Client: How does a nanobody grip a site that mixes oily side chains, charged groups and exposed backbone? The target is a MOSC domain-containing protein from Dermatophilaceae.

Target sequence: MSEQAQGPVVVTVAIYPTKGEAGQTLDAADIEAQGLAGDRRKKRPVHLVGAGETPETTRANLFLDLTDDQLGALLEHTVRVGDAALFISERPTGCPGVYAVVAESGRVAVGDHLTILPGSPA

Starting nanobody: QLQLVESGGGLVQAGGSMRLSCAASGTITPYPMGWHRQAPGKQRELVAKIVFSLTIFDDSVKGRFTISRDNTKNTVYLQMNSLKVEDTAVYYCAAAEPGVKGLRYWGQGTQVTVSS

Backbone model:
Amino acid sequence: MSEQAQGPVVVTVAIYPTKGEAGQTLDAADIEAQGLAGDRRKKRPVHLVGAGETPETTRANLFLDLTDDQLGALLEHTVRVGDAALFISERPTGCPGVYAVVAESGRVAVGDHLTILPGSPA
Amino acid sequence: QLQLVESGGGLVQAGGSMRLSCAASGTITPYPMGWHRQAPGKQRELVAKIVFSLTIFDDSVKGRFTISRDNTKNTVYLQMNSLKVEDTAVYYCAAAEPGVKGLRYWGQGTQVTVSS
């Protein structure tokens, strides 16, 4: 058995170009300062959720192979996902997961692993 | 309030190994945890951090130290291998409150002395 990769993996990448309409799942997306390319513009540019969620249950952008509590432990940390760096800024009030702002633009793909970057406030 | 108590420090010859333990007074599951050290005359610096299964290490210890946690024992470990005289320091366990900036909880420290 090969050594398990470090960190949770991106299972699904999704965008929602039009409010109220079904989203699109992607193999990969560019993350820009305002969020994922092709996503509609939102105040919170990136929404990450854990296991048990799908684009149909929660209109999130990055679906990760970890629990909601583990996502919460990443609050106030900057994480690397693919080529992008995301600052995990807050919990939503009515849905699972965490919101992030974009610290460094870059491409993210299904299968990328999440790592923690040094210099996070905590 | 989470209280942290380090143990396992002492005197070790260069090239040797040592395991530090940090016992917490309550559940550590949600807490980002880490080890810092302070050598004589130097500022306290991060050695290693663990957030559930994600880890990060200072470049000076990468490949020589590992960090792990046992949530059932509310304990975090720092395994230190291939120790060098430069690793001599007081080692502190620390924790951050989830969702709160900064490190909130610190232990009293345990001395590690590496002799040549």

Consultant: It has to cover the oily surfaces while leaving polar groups a partner or access to water. All structures and binding effects here are computed, not measured. Numbering runs sequentially along each chain, without an antibody scheme.

Client: Does changing the binder's Lys49 to Ser, in CDR2, gain or lose affinity?

Consultant: It loses a great deal of predicted affinity. Lys49 only grazes target His77, Ser120 and Ala122, yet the mutant has no reliable bound position. Lysine's reach or charge may matter, though such faint contacts don't explain the loss.

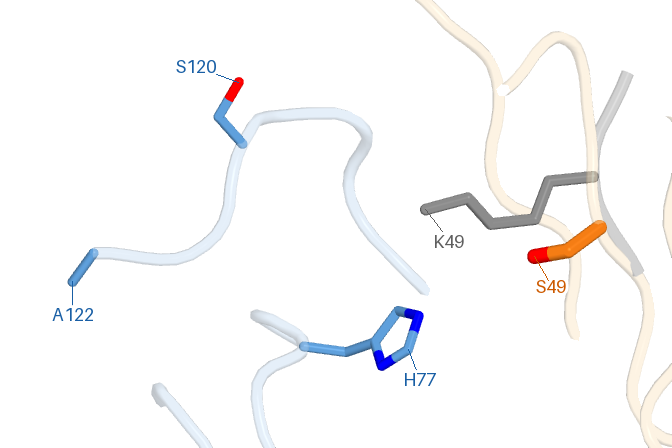
Lys49 to Ser, with the old side chain gray, the new one orange, and target His77, Ser120 and Ala122 blue. These views use one predicted model apiece and draw its polar contacts as dashes; the description keeps to bonds found in a majority of the models.

Client: What's the effect of Leu54 to Ile, also in CDR2?

Consultant: Negative, and strongly so in the prediction. Leu54 rests against target Pro8 and Ile116, while the mutant cannot be placed with confidence. Isoleucine is the same size but branches nearer the backbone, which suggests that shape matters here.

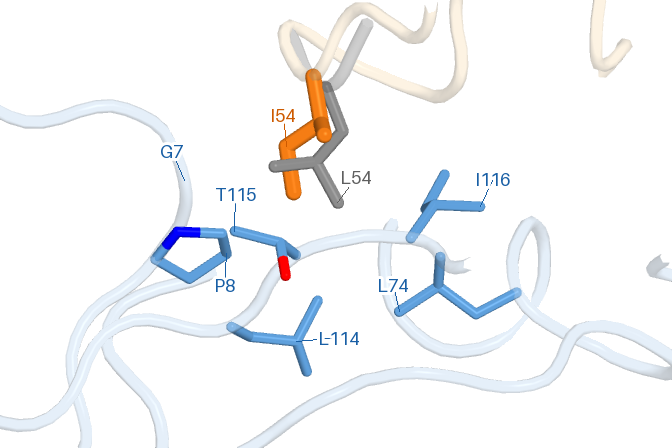
Leu54 to Ile, laid onto the earlier design's pose, near target Pro8, Leu74 and Ile116.

Client: What would you expect from Leu54 to Val?

Consultant: Expect much weaker binding. No convincing complex replaces the one in which leucine meets target Pro8 and Ile116. Valine branches early too and is shorter, so being hydrophobic is apparently not enough.

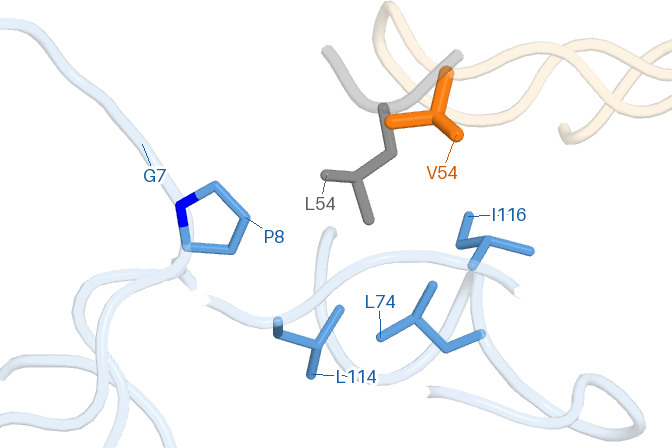
Leu54 to Val beside target Pro8, Leu74 and Ile116.

Client: How does Lys49 to Tyr affect binding strength?

Consultant: Predicted strength falls sharply. Lysine's light touch on target His77, Ser120 and Ala122 gives way to an uncertain binding mode. A bulky neutral ring seems no better than serine at replacing a flexible, charged chain.

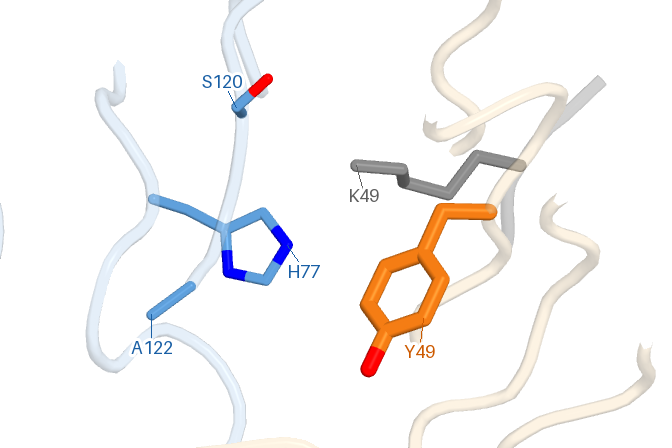
Lys49 to Tyr near target His77, Ser120 and Ala122.

Client: Does Val51 to Leu, in CDR2, gain or lose affinity?

Consultant: It is predicted to lose heavily. Val51 nestles among target Ala73, His77 and Ile116, and the mutant finds no dependable fit, perhaps because space there is limited. The starting design remains the incumbent.

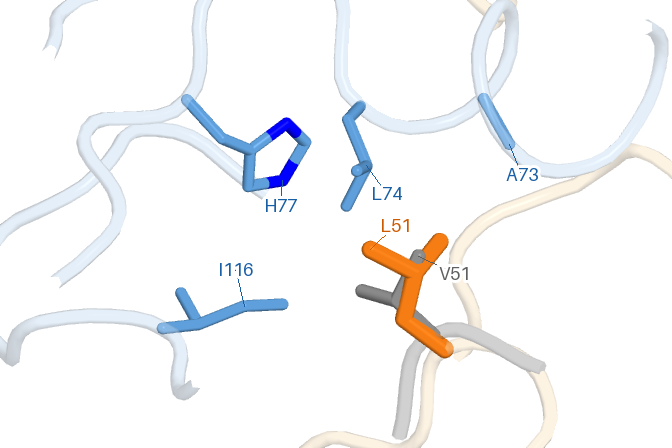
Val51 to Leu among target Ala73, Leu74, His77 and Ile116.

Client: What's the verdict on Gly99 to Tyr, in CDR3?

Consultant: Neutral, as modelled. Glycine just brushes target Leu75, whereas tyrosine hydrogen-bonds to target Asp69. That bond may do little more than replace bonds to water, and the substitution is not kept.

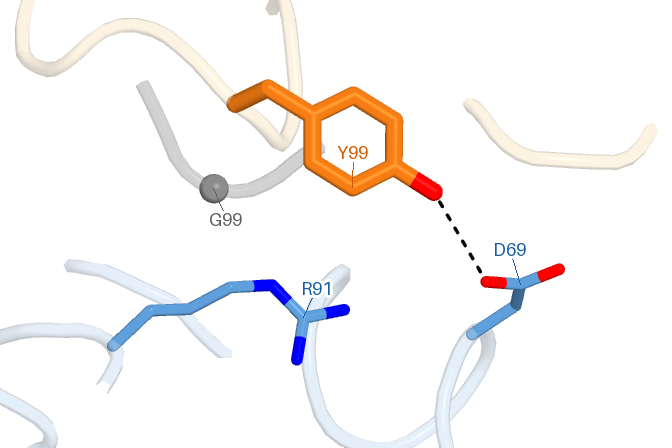
Gly99 to Tyr, with the old binder laid onto the new pose, near target Asp69 and Arg91.

Client: What should I expect from Gly99 to Trp?

Consultant: Expect stronger binding, probably. Where glycine hardly reaches target Leu75, tryptophan lies against target Gly72, Arg91 and Val98. Its broad double ring plausibly covers surface that glycine and tyrosine leave open. This mutant becomes the incumbent.

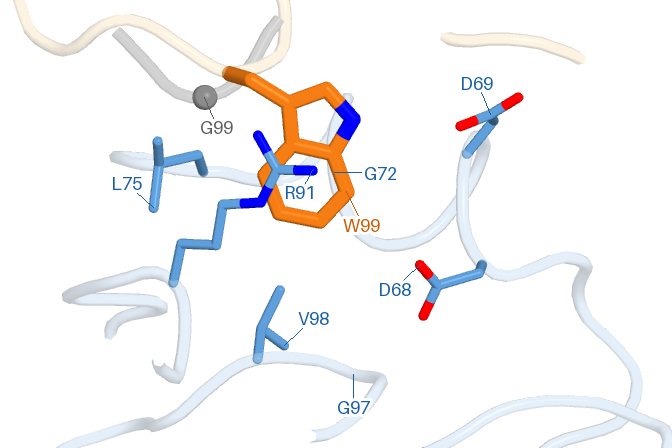
Gly99 to Trp, with the old binder laid onto the new pose, near target Gly72, Leu75, Arg91 and Val98.

Client: What is the impact of Phe52 to Tyr, in CDR2?

Consultant: Computed binding strength drops steeply. Phe52 sits against target Pro8, Leu66, Gln70 and Leu74, but the mutant has no trustworthy placement. The added hydroxyl may be hard to fit or bury in this mostly nonpolar patch.

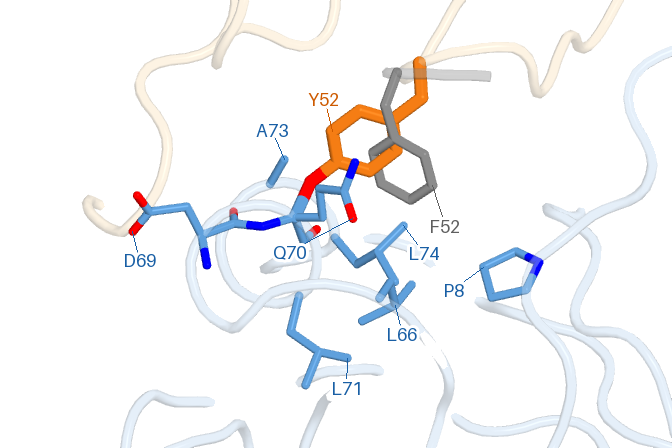
Phe52 to Tyr among target Pro8, Leu66, Gln70 and Leu74.

Client: Take Pro30 to Asn in CDR1 together with Ile56 to Ala in CDR2. Is affinity gained or lost?

Consultant: The predicted gain is large, and both join Trp99 in the incumbent. Pro30 skims target Ala73, and Asn30 only skims that residue and Asp69. Ala56 keeps isoleucine's contacts with target Ile116, Leu117 and Pro118. Elsewhere, binder His36, Leu46 and Lys49 now pack against target Ala122, Gly119 and Ile116 respectively, while binder Pro32 leaves target His77. The binder may be settling closer to the target's C-terminal tail, but neither substitution can be credited alone.

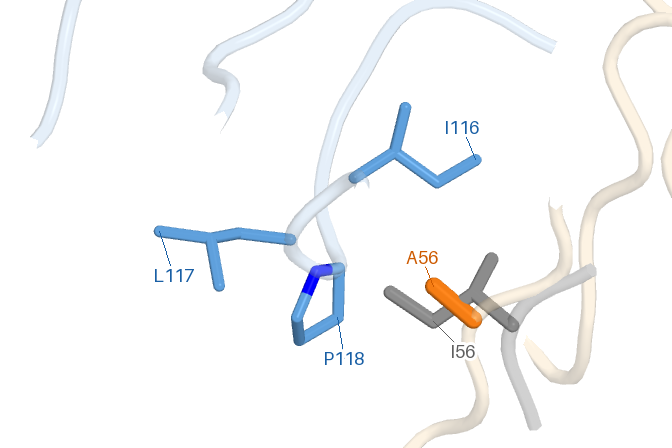
Ile56 to Ala beside target Ile116, Leu117 and Pro118.

Client: What does Phe52 to Leu do?

Consultant: Positive, by prediction, so it is carried forward. Leucine keeps target Leu66 and Gln70 and trades Pro8 and Leu74 for Ala73, while binder Val51 picks up contact with target His77. A smaller nonpolar side chain may seat the loop better against the target helix.

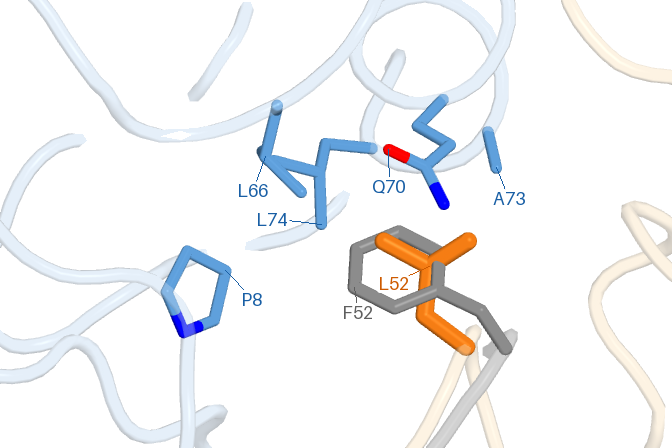
Phe52 to Leu among target Pro8, Leu66, Gln70, Ala73 and Leu74.

Client: What would you expect of Trp99 to Lys?

Consultant: Expect far weaker binding. In the incumbent, Trp99 covers target Asp68, Gly72, Arg91 and Val98, and its backbone hydrogen-bonds to that of Gly72. Lysine holds no lasting contact, and binder Pro32 and Lys101 lose target Ala73 and Leu75 respectively. The ring probably steadies more than its own patch.

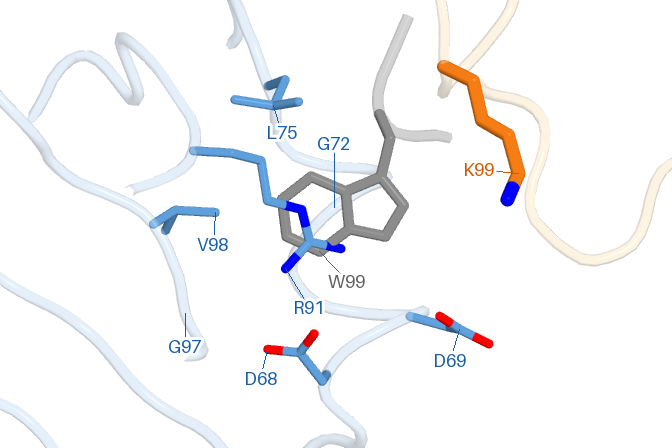
Trp99 to Lys near target Asp68, Gly72, Arg91 and Val98.

Client: How does Lys49 to Tyr plus Trp99 to Tyr affect binding strength?

Consultant: Modelled strength decreases greatly, and no credible complex emerges. The incumbent's Lys49 hydrogen-bonds to target His77 and the backbone of Leu117 and Gly119, while lying along His77, Ile116, Pro118 and Ala122. Disturbing that network along with tryptophan's patch around target Gly72 likely removes two anchors, whose shares cannot be separated here.

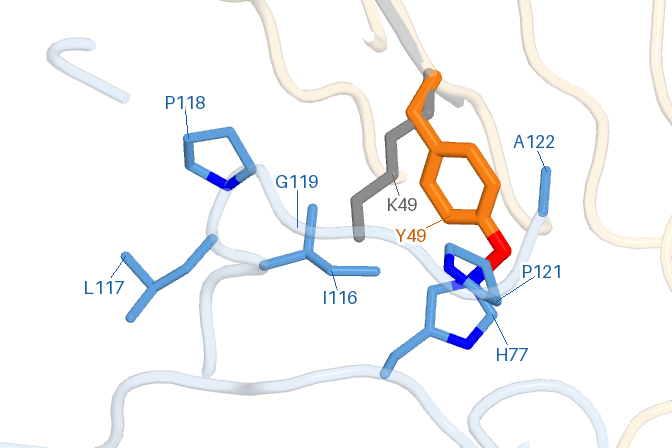
Lys49 to Tyr near target His77, Ile116, Leu117, Pro118 and Gly119.

Client: Does the Leu54 to Phe mutant gain or lose affinity?

Consultant: It loses by a wide predicted margin. The ring keeps target Pro8 and Ile116 and adds Gly7, Leu114 and Thr115, and binder Pro32 regains target His77. However, binder Lys49 and Ala56 both lose target Ile116, and binder Leu52 loses target Leu66. The larger residue seems to win its contacts by displacing its neighbours.

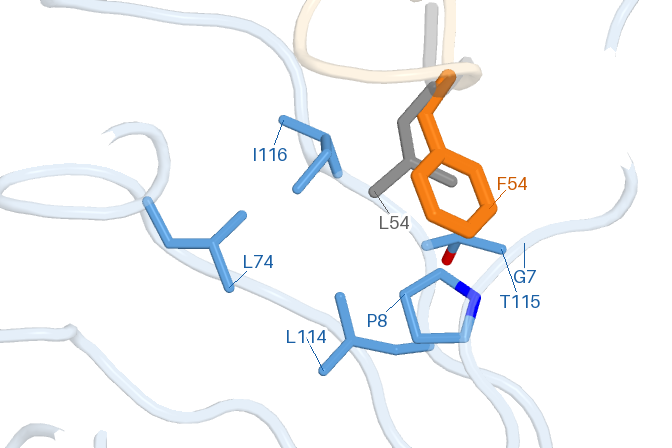
Leu54 to Phe beside target Gly7, Pro8, Leu114, Thr115 and Ile116.

Client: Give me a word for Leu52 to Phe combined with Lys101 to Ser in CDR3.

Consultant: Negative, with a large computed loss. Phe52 returns to target Pro8 and Leu74 and gives up Ala73. Lys101 lies along target Leu75 and Glu76 and hydrogen-bonds to the backbone of Ser89, whereas serine offers only a hydrogen bond to Glu76. Binder Trp99 also loses target Val98 and its backbone bond to Gly72. Phenylalanine already ranks below leucine here, so the serine's own cost is uncertain.

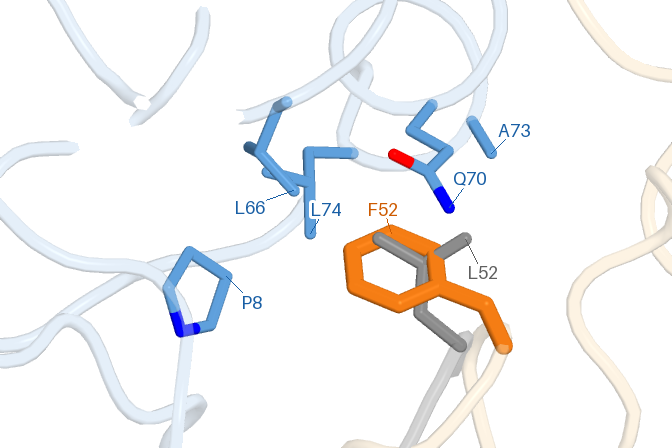
Leu52 to Phe among target Pro8, Leu66, Gln70, Ala73 and Leu74.

Client: What would you expect from Lys49 to Ile with Trp99 to Tyr?

Consultant: Expect much weaker binding. Of lysine's target partners, isoleucine keeps only Ile116, and its side chain cannot hydrogen-bond. Tyr99 meets target Asp69 and Gly72 but lacks tryptophan's hold on Arg91 and Val98. Binder Pro32 shifts from target Ala73 to His77, and binder Leu52 loses target Leu66. A new hydrogen bond from binder Arg104 to the backbone of target Pro121 apparently cannot compensate.

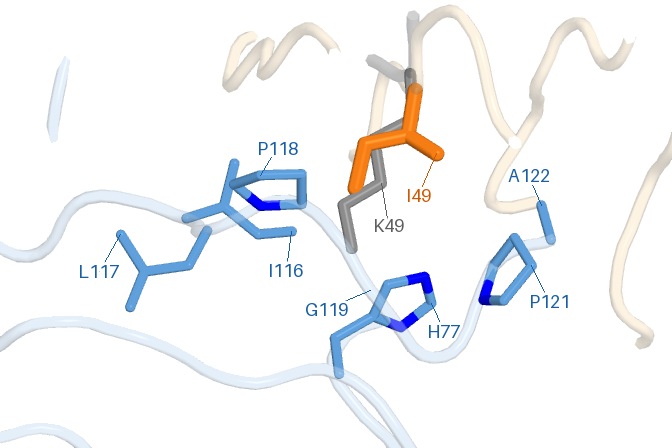
Lys49 to Ile near target His77, Ile116, Leu117, Pro118 and Gly119.

Client: What is the impact of Leu103 to Phe, in CDR3?

Consultant: Predicted strength is about the same, so the incumbent stays. Leucine touches target Pro121 and Ala122, and phenylalanine only Pro121. Binder Leu46 and Leu52 gain target Ser120 and Leu74 respectively, and binder Trp99 hydrogen-bonds to target Asp69. The contacts don't explain why these additions bring no benefit.

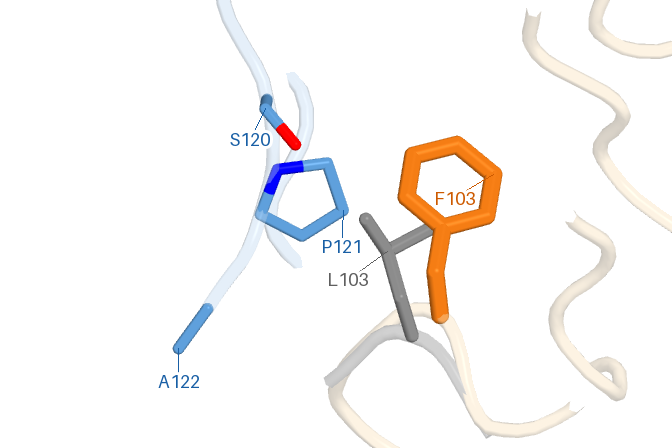
Leu103 to Phe beside target Ser120, Pro121 and Ala122.

Client: Does Asn30 to Glu with Val51 to Leu gain or lose affinity?

Consultant: It loses a lot of computed affinity. Glu30, like asparagine, only grazes the target near Gln70 and Ala73. Leu51 adds target Leu74 to valine's contacts and binder Ala96 gains target Pro121, but binder Leu52 loses target Ala73. Crowding would fit the earlier result for Val51 to Leu alone, though the new negative charge may contribute.

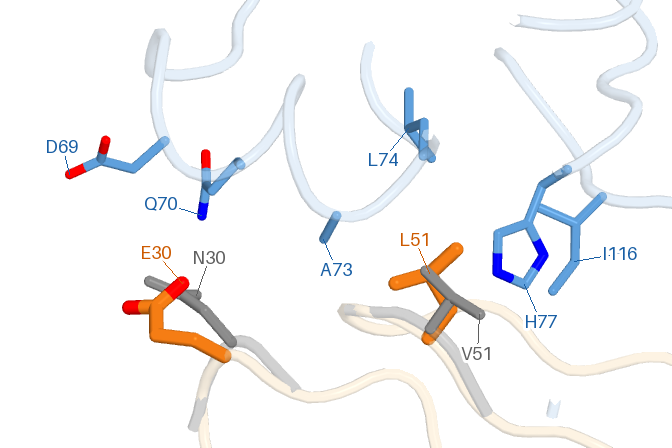
Val51 to Leu and Asn30 to Glu near target Asp69, Gln70, Ala73, Leu74 and His77.

Client: Which design ranks highest overall?

Consultant: The one carrying Pro30 to Asn, Phe52 to Leu, Ile56 to Ala and Gly99 to Trp. It is predicted to bind far better than the start, with a confidently modelled interface.

Its sequence: QLQLVESGGGLVQAGGSMRLSCAASGTITNYPMGWHRQAPGKQRELVAKIVLSLTAFDDSVKGRFTISRDNTKNTVYLQMNSLKVEDTAVYYCAAAEPWVKGLRYWGQGTQVTVSS

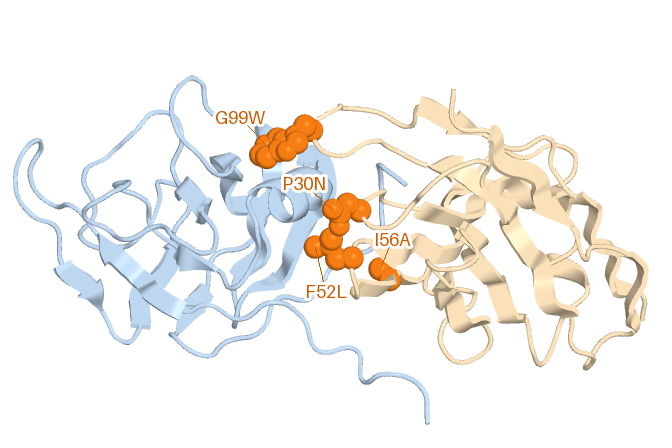
The whole final complex, with the target pale blue, the binder pale orange and side chains that differ from the start as orange spheres.

Client: So what does this target want from a binder?

Consultant: The predictions favor an interface carried by CDR2 and CDR3. In CDR2, that means modestly sized nonpolar side chains: Val51 and Leu52 against the target helix around Ala73, Leu54 against target Pro8 and Ile116, and Ala56 along the tail, though alanine is supported only together with Asn30. Lys49 supplies a long hydrogen-bond donor for target His77 and the tail's backbone. In CDR3, they favor tryptophan's broad ring at position 99, against target Gly72, Arg91 and Val98. Binder Lys101 is probably worth keeping, and position 103 accepts leucine or phenylalanine.

They argue against replacing the binder's Lys49 or Trp99, lengthening Val51 to Leu, placing an aromatic ring, especially tyrosine, at 52, or putting early branching or extra bulk at 54. Extra contacts at one position are a poor bargain when neighbouring residues lose theirs.